# Nanobody design against a Nanoarchaeota (Fe-S)-binding protein

The target, an (Fe-S)-binding protein from a Nanoarchaeota archaeon: MGLIGNTLFFPGCLLRQKLPELEKKYENVLKQLGISYVKLNDFSCCGAPMLYAGYKQDFDEWQEKMTILLRQYNIKHIITACPACARILAQEYRIKAEHITQSIADNLRKLPKRYGGETICYHDPCELGRKSGVYDEPRQILKKLGFNVVEFETNRENALCCGAGGLLKANSPRAADRIAMLRLKQVKAKKIITTCPLCYIHLKKNAKDSGIEVLELSEVLQ

The starting nanobody: QVQLAETGGGLVQPGGARTLSCAASESHPPMEWKGWYRQAPGKPRELVAEISGVDRPIYGDSLKGRFTISRDNAANTVNLQMNNLAPEDTALYYCNAFVPPATKYIRYWGQGTQVTVSS

In silico complex, binder last:
């Protein structure tokens, strides 16, 4: 059976540690779509923060360890809910990796209509959009679900960042908050849906008391 | 602030066996990894073995099945059984703990324990 390997659902650190209810929602969707997958409860971090902080040796040693683990379980494909992890797994680990929006969009015919035209804005995360070129898949999913998708003032390749990426939130939280507030001023609906756990947490925090609701895609998939 | 203390090093004859033990001041399952790296003089440090908080072991490729890692959760220790030791296994063996970052990377090291295999 060397030709067919396992598919790993890799939720990413933030889902696993801060948003486990959303991890479960994504698992339910994968099952609904008939996508077979395995989980590794001891591997949900791709190591990106080590790279961003300049700890190259620690990242290389983490990657070596995780590569051994992936080989032991014959993992040939990774589906992740974290856009940064999708990129890092593909580029640094050299393994087939995709964001879960791509997997869902490949199975779009299996999604039921669930909403009656409610208006929402989709926030393009930098890691999924500009860095990975994934723009259509989230919108296709949301439209299939029955949403009326309208755009932020800037969108797709021109989208303003949420402000949290690249360790900016950790190193300059006030600047990160200001960027989030600028992004929120561009919204043209009372509800934002996004596909990056970091953007979700950061925008939701800054939207408190604004009348704007921020959701992650899994929260609308059931 | 994880503190790690190694024991079990020393001099051993070729073909001999030795068990290293690492006592940890804290435990962070299921996401943590604890284990052993080694560094011989003039060489880069290398993975010997690590074990996750769900008792999943990983071994470096150079060990050829001679080493076994285990954890004792009651004692909060990580143990490395080394069999059929050879002079090339002579190194300073470091315990390390790696807590995967949710928001911040943290890695901890022991001071190391020397294993010397006489030629």
């Amino acid at each position: 059976m060397g030709l067919i390997g396992n598919t790993l659902f890799f939720p990413g650190c933030l889902l696993r540690q801060k948003l486990p209810e959303l991890e479960k929602k994504y698992e339910n969707v994968l099952k609904q779509l008939g996508i077979s997958y395995v989980k590794l409860n001891d591997f949900s971090c791709c190591g990106a923060p080590m790279l961003y902080a300049g700890y190259k040796q620690d990242f290389d040693e983490w990657q070596e360890k995780m590569t051994i683990l992936l080989r032991q379980y014959n993992i040939k494909h990774i589906i992740t809910a974290c856009p940064a992890c999708a990129r890092i797994l593909a580029q640094e680990y050299r393994i087939k990796a995709e964001h879960i929006t791509q997997s869902i969009a490949d199975n779009l015919r299996k999604l039921p209509k669930r909403y009656g035209g409610e208006t929402i804005c989709y926030h393009d995360p930098c890691e999924l959009g500009r860095k990975s070129g994934v723009y259509d898949e989230p919108r296709q999913i949301l439209k299939k679900l029955g949403f009326n998708v309208v755009e932020f003032e800037t969108n797709r390749e021109n989208a303003l960042c949420c402000g949290a990426g690249g360790l900016l939130k950790a190193n300059s939280p006030r600047a990160a908050d200001r960027i989030a507030m600028l992004r929120l001023k561009q919204v043209k609906a009372k509800k934002i849906i996004t596909t990056c756990p970091l953007c979700y947490i950061h925008l939701k925090k800054n939207a408190k008391d604004s009348g704007i609701e921020v959701l992650e895609l899994s929260e609308v998939l059931q | 602030q994880v503190q790690l203390a190694e024991t079990g090093g020393g001099l051993v004859q070729p073909g001999g066996a030795r068990t290293l033990s690492c006592a940890a001041s804290e435990s962070h399952p299921p996401m943590e990894w604890k284990g052993w790296y080694r560094q011989a003089p003039g060489k880069p440090r290398e993975l010997v073995a690590e074990i996750s908080g769900v008792d999943r072991p990983i071994y470096g490729d150079s060990l050829k099945g001679r080493f076994t890692i285990s954890r004792d959760n009651a004692a909060n220790t990580v143990n490395l059984q080394m069999n059929n030791l050879a002079p090339e296994d002579t190194a300073l063996y470091y315990c390390n703990a790696f807590v995967p970052p949710a928001t911040k990377y943290i890695r901890y090291w022991g001071q190391g324990t020397q294993v010397t295999v006489s030629s």

The site combines a target loop around Asp42 with a helical face bearing Asp58, Glu61, Trp62, Lys65 and Leu69. The binder's CDR1 and CDR2 meet Asp42 and the Lys65 region, while CDR3 covers target Met50 and joins the framework in pairing with the acidic helix residues.

Numbering is sequential along each chain, without an antibody scheme, and all mutations are in the binder. Structures and binding effects alike are a prediction model's plausible estimates; none is measured.

## Round 1: Gly98

Glycine in place of Phe98 increases predicted affinity. The phenylalanine rests against target Met50 and Trp62, whereas glycine makes no lasting contact. Binder Leu47 gains packing with target Glu64, binder Trp33 leaves target Lys65, and binder Arg107 approaches that lysine's like charge. These contacts do not readily explain the gain, though removing the ring may let the binder settle differently. Gly98 is carried forward.

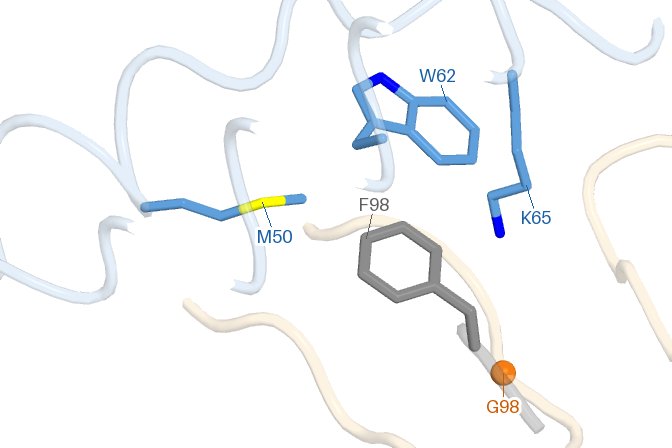
Glycine in place of Phe98, with the old side chain gray, the new residue orange, and target Met50, Trp62 and Lys65 blue. Dashes in these pictures mark polar contacts in a single prediction; the text counts only contacts that most of the models share.

## Round 2: Trp31, Gln50, Met56

Tryptophan in place of Met31, glutamine in place of Glu50 and methionine in place of Arg56 are predicted to impair binding severely. No reliable pose emerges. Previously, Met31 lies against target residues 42–44 and Trp62, while Glu50 and Arg56 form salt bridges with target Lys65 and Asp42, respectively. Lost charge pairing or added bulk could be responsible.

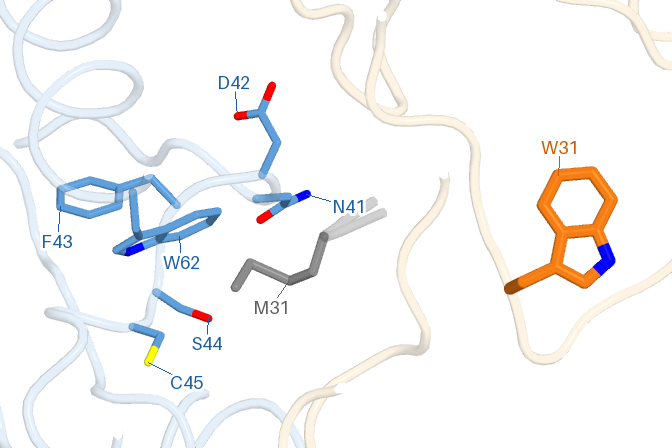
Tryptophan in place of Met31, overlaid on the earlier pose, with target Asp42, Phe43, Ser44 and Trp62.

## Round 3: Tyr31, Tyr52, Ala54

Tyrosine in place of Met31, tyrosine in place of Ser52 and alanine in place of Val54 are predicted to stabilize the complex. Position 31 switches from the target loop to target Arg16 and Gln17. Tyr52 trades serine's hydrogen bond to target Asp42 for broader packing across Asp42, Phe43 and Trp62.

Where valine leaned on target Asp42, Ala54 hydrogen-bonds through its backbone to Asn41 and Asp42. Binder Asp55 gains contacts with target Leu40 and Asn41, while binder Trp33 and Arg56 stop packing against target Asp42. CDR2 seems to fit the loop more closely, though no single mutation can be credited. All three join Gly98 in the best design so far.

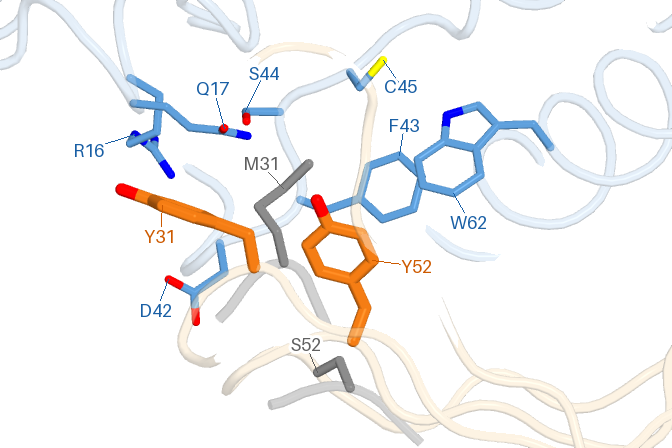
Tyrosines in place of Met31 and Ser52, with target Arg16, Gln17, Asp42, Phe43 and Trp62.

## Round 4: Phe55

With phenylalanine in place of Asp55, predicted affinity decreases sharply, and the binder cannot be placed with confidence. Despite the nearby negative charge of target Asp42, the aspartate hydrogen-bonds to the target backbone at Asn41, Asp42 and Phe43. A phenyl ring has no polar atoms for such bonds, which probably explains the loss.

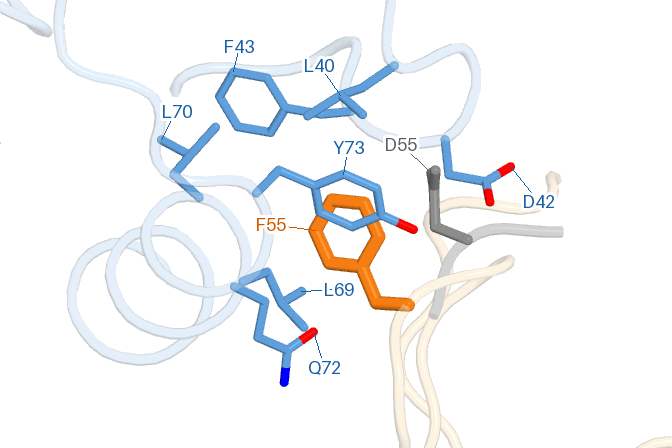
Phenylalanine in place of Asp55, with target Leu40, Asp42, Phe43 and Tyr73.

## Round 5: Ser103, Phe105, His107

Serine in place of Thr103, phenylalanine in place of Tyr105 and histidine in place of Arg107 greatly reduce predicted binding, leaving the pose uncertain. Thr103 only grazes the target, but Tyr105 hydrogen-bonds to target Asp58, and Arg107 forms salt bridges with target Asp58 and Glu61. Losing both the hydroxyl and the dependable positive charge plausibly deprives this acidic patch of partners.

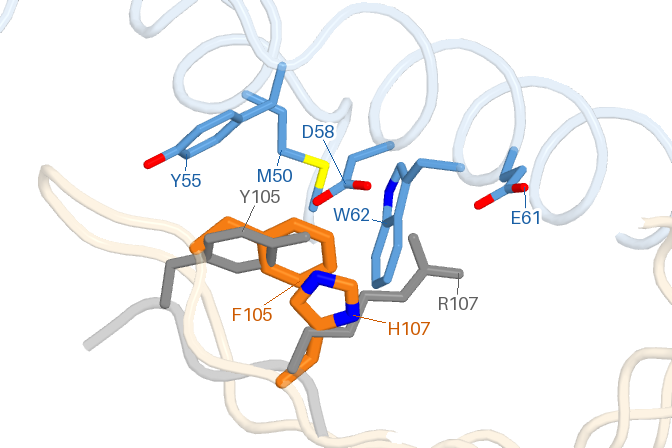
Phenylalanine in place of Tyr105 and histidine in place of Arg107, overlaid on the earlier pose, with target Met50, Tyr55, Asp58 and Glu61.

## Round 6: Tyr54, Val55, Leu105

Tyrosine in place of Ala54, valine in place of Asp55 and leucine in place of Tyr105 give a design far inferior by the score. It has no dependable pose. The original residues hydrogen-bond to the target loop and target Asp58. Removing binder Asp55 may suffice, as round 4 suggests, but the effects are not separated.

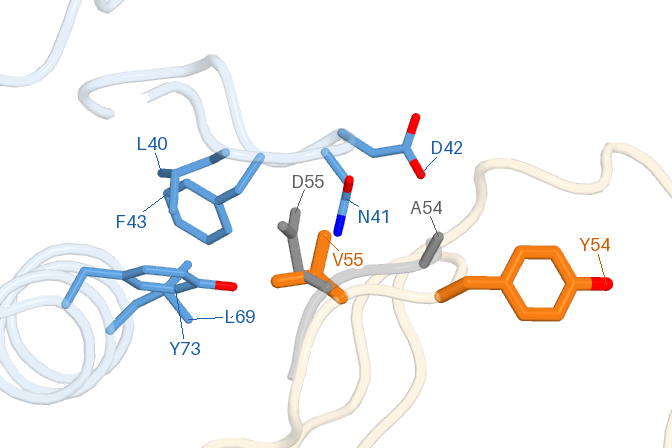
Valine in place of Asp55 and tyrosine in place of Ala54, overlaid on the earlier pose, with target Leu40 through Phe43.

## Round 7: Trp50

Tryptophan in place of Glu50 is predicted to destabilize the complex strongly. The indole touches target Phe43, Trp62 and Lys65, but the salt bridge to Lys65 disappears. Binder Tyr37 leaves target Glu61 and hydrogen-bonds to the lysine. Extra packing apparently cannot replace the charge pair.

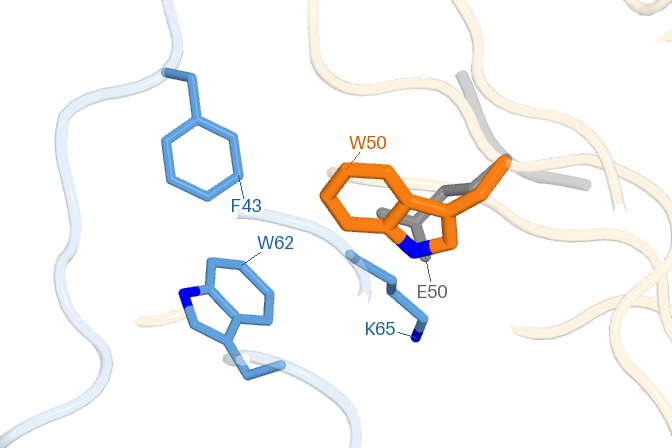
Tryptophan in place of Glu50, with target Phe43, Trp62 and Lys65.

## Round 8: Asn50, His53, Leu54

With asparagine in place of Glu50, histidine in place of Gly53 and leucine in place of Ala54, predicted affinity decreases steeply. No convincing pose is found. The charge facing target Lys65 is again removed. Gly53 only brushes target Asp42, but enlarging it and Ala54 may disturb the backbone bonds to that loop.

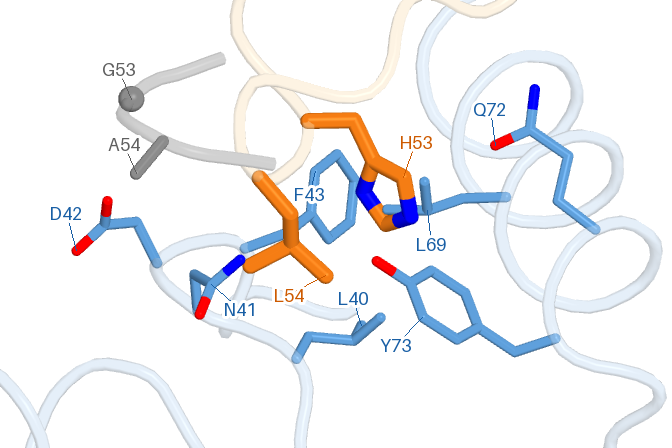
Leucine in place of Ala54 and histidine in place of Gly53, overlaid on the earlier pose, with target Asn41, Asp42 and Phe43.

## Round 9: Phe50, Asp54, Met102

Phenylalanine in place of Glu50, aspartate in place of Ala54 and methionine in place of Ala102 reduce predicted binding. Phe50 exchanges the salt bridge for aromatic packing, much as tryptophan does. Asp54 keeps its backbone bonds but brings negative charge beside target Asp42. Position 102 moves from target Cys13 and Gln17 to Leu14, Gln17 and Lys18, and binder Arg107 loses its bridge to target Glu61. The electrostatic costs may outweigh the new packing.

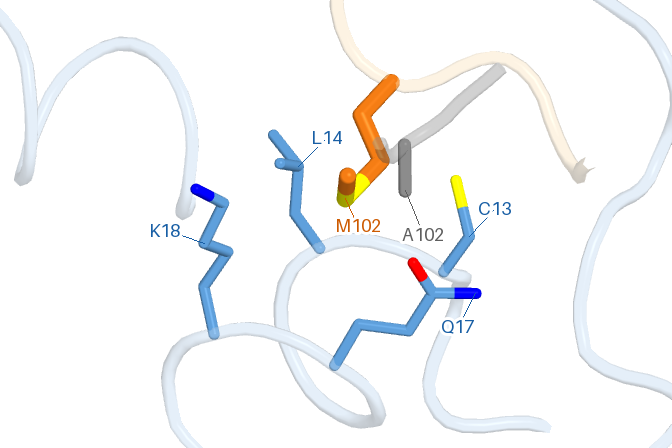
Methionine in place of Ala102, with target Cys13, Leu14, Gln17 and Lys18.

## Round 10: Ser54, Asn58, Lys101

Serine in place of Ala54, asparagine in place of Ile58 and lysine in place of Pro101 are predicted to impair binding greatly. The pose is unresolved. Beforehand, Ala54 adjoins target Asn41, Ile58 lies on target Lys65, Ile68 and Leu69, and Pro101 meets target Cys45 and Pro49. Polar replacements probably suit these last two, largely nonpolar patches poorly.

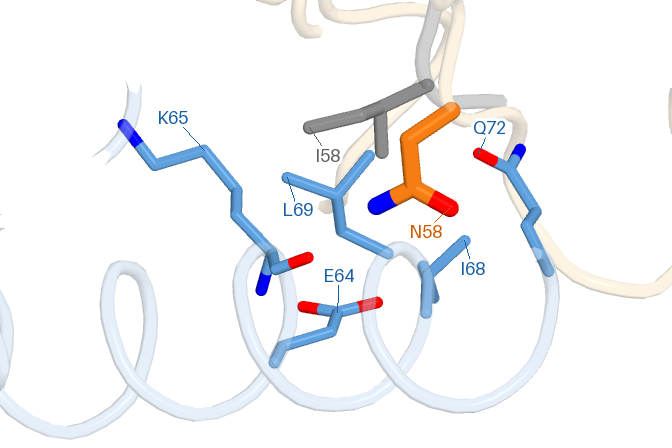
Asparagine in place of Ile58, overlaid on the earlier pose, with target Lys65, Ile68 and Leu69.

## Round 11: Ile56

Isoleucine in place of Arg56 is far inferior by the score and yields no trustworthy pose. The arginine lies against target Tyr73 and hydrogen-bonds to the backbone of target Gln72. A shorter, branched hydrocarbon cannot donate that bond, so reach and polarity both seem relevant.

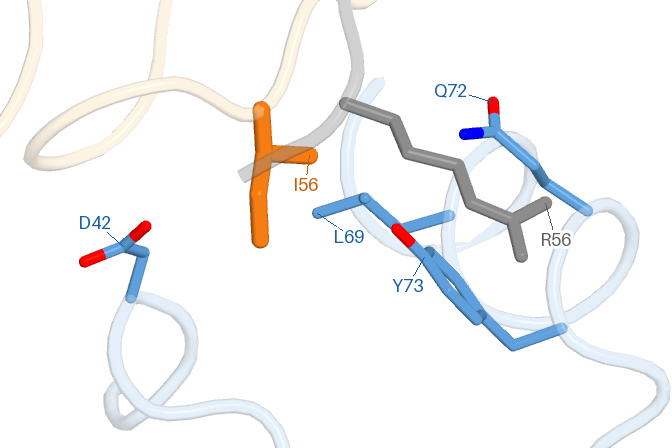
Isoleucine in place of Arg56, with target Asp42, Leu69, Gln72 and Tyr73.

## Round 12: Thr31

With threonine in place of Tyr31, predicted binding is essentially unchanged. The tyrosine's contacts with target Arg16 and Gln17 vanish, as does binder Pro100's contact with target Cys45, so these appear dispensable. The gain in round 3 therefore probably does not depend on this ring. The best design so far retains Tyr31.

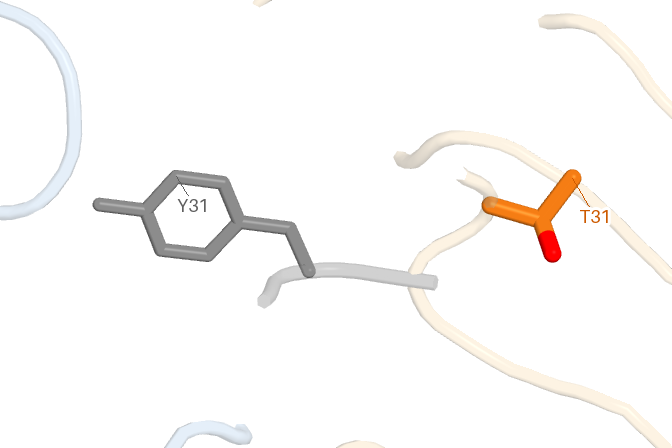
Threonine in place of Tyr31, with the old binder overlaid on the new pose and no target residue near enough to draw.

## Round 13: Phe54

Phenylalanine in place of Ala54 decreases predicted affinity. The backbone hydrogen bonds to target Asn41 and Asp42 survive, but packing against Asn41 is lost and the ring finds no partner. A methyl group seems to fit this spot better.

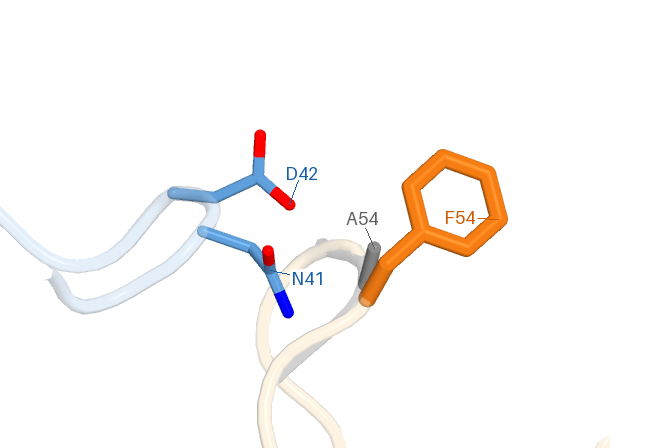
Phenylalanine in place of Ala54, with target Asn41 and Asp42.

## Round 14: Ser52, Gly55, Val105

Serine in place of Tyr52, glycine in place of Asp55 and valine in place of Tyr105 are predicted to destabilize the complex. Binder Ser52 and Trp33 regain their hydrogen bonds to target Asp42, but the aromatic packing at position 52 goes, and positions 54 and 55 release the loop. Val105 touches target Pro49, Met50 and Tyr55 without bonding to Asp58. Much of the round 3 arrangement is undone, which may account for the decline.

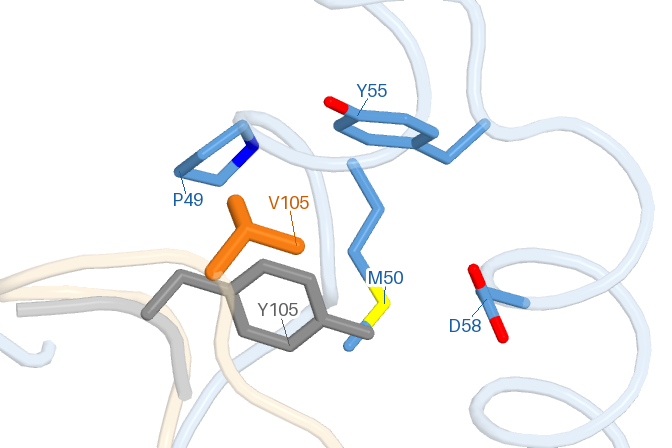
Valine in place of Tyr105, with target Pro49, Met50, Tyr55 and Asp58.

## Round 15: Arg30, Trp31, Glu59

With arginine in place of Pro30, tryptophan in place of Tyr31 and glutamate in place of Tyr59, predicted binding is greatly reduced. Pro30 only skims target Asp42, neither Arg30 nor Trp31 holds a contact, and position 59 remains marginal to target Ile68. The packing lost resembles that in round 12, so contacts do not explain the drop. Altered CDR1 shape is one possibility.

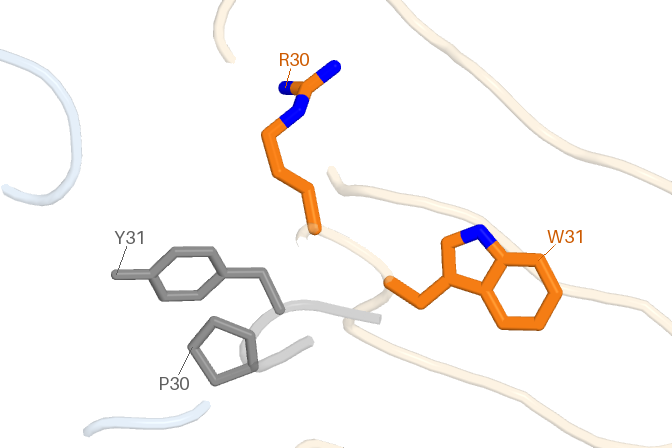
Tryptophan in place of Tyr31 and arginine in place of Pro30, with the old binder overlaid on the new pose and no target residue near enough to draw.

## The final design and what the predictions favor

The best design overall carries Tyr31, Tyr52, Ala54 and Gly98, from rounds 1 and 3. Its interface is confidently modelled, and predicted binding is improved over the start.

Its sequence: QVQLAETGGGLVQPGGARTLSCAASESHPPYEWKGWYRQAPGKPRELVAEIYGADRPIYGDSLKGRFTISRDNAANTVNLQMNNLAPEDTALYYCNAGVPPATKYIRYWGQGTQVTVSS

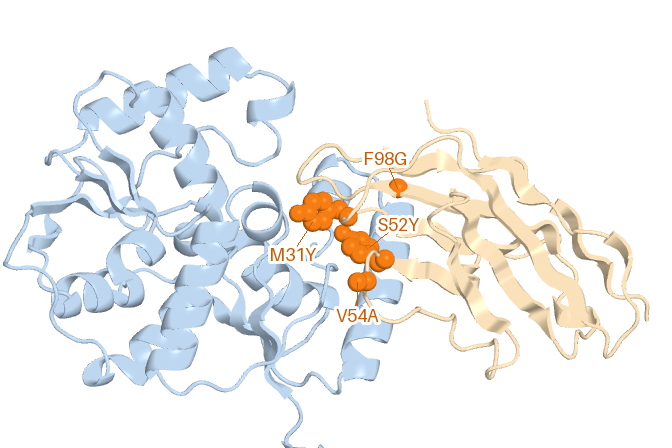
The final complex, with the target pale blue, the binder pale orange and side chains that differ from the start as orange spheres.

The predictions favor a CDR2 with specific polar partners for the target. Single mutations support an acid at binder position 50 for target Lys65, aspartate at 55 for the target backbone at Asn41 through Phe43, arginine at 56 for target Gln72 and Tyr73, and a small residue at 54. In CDR3, glycine is preferred to phenylalanine at 98.

Combined mutations suggest, less firmly, an aromatic at 52 beside target Phe43 and Trp62, nonpolar residues at 58 and 101, and Tyr105 and Arg107 facing the target's acidic patch. Position 31 accepts tyrosine or threonine. The predictions disfavor bulk at 54 and, above all, trading the charged side chains at 50, 55 and 56 for hydrophobic ones.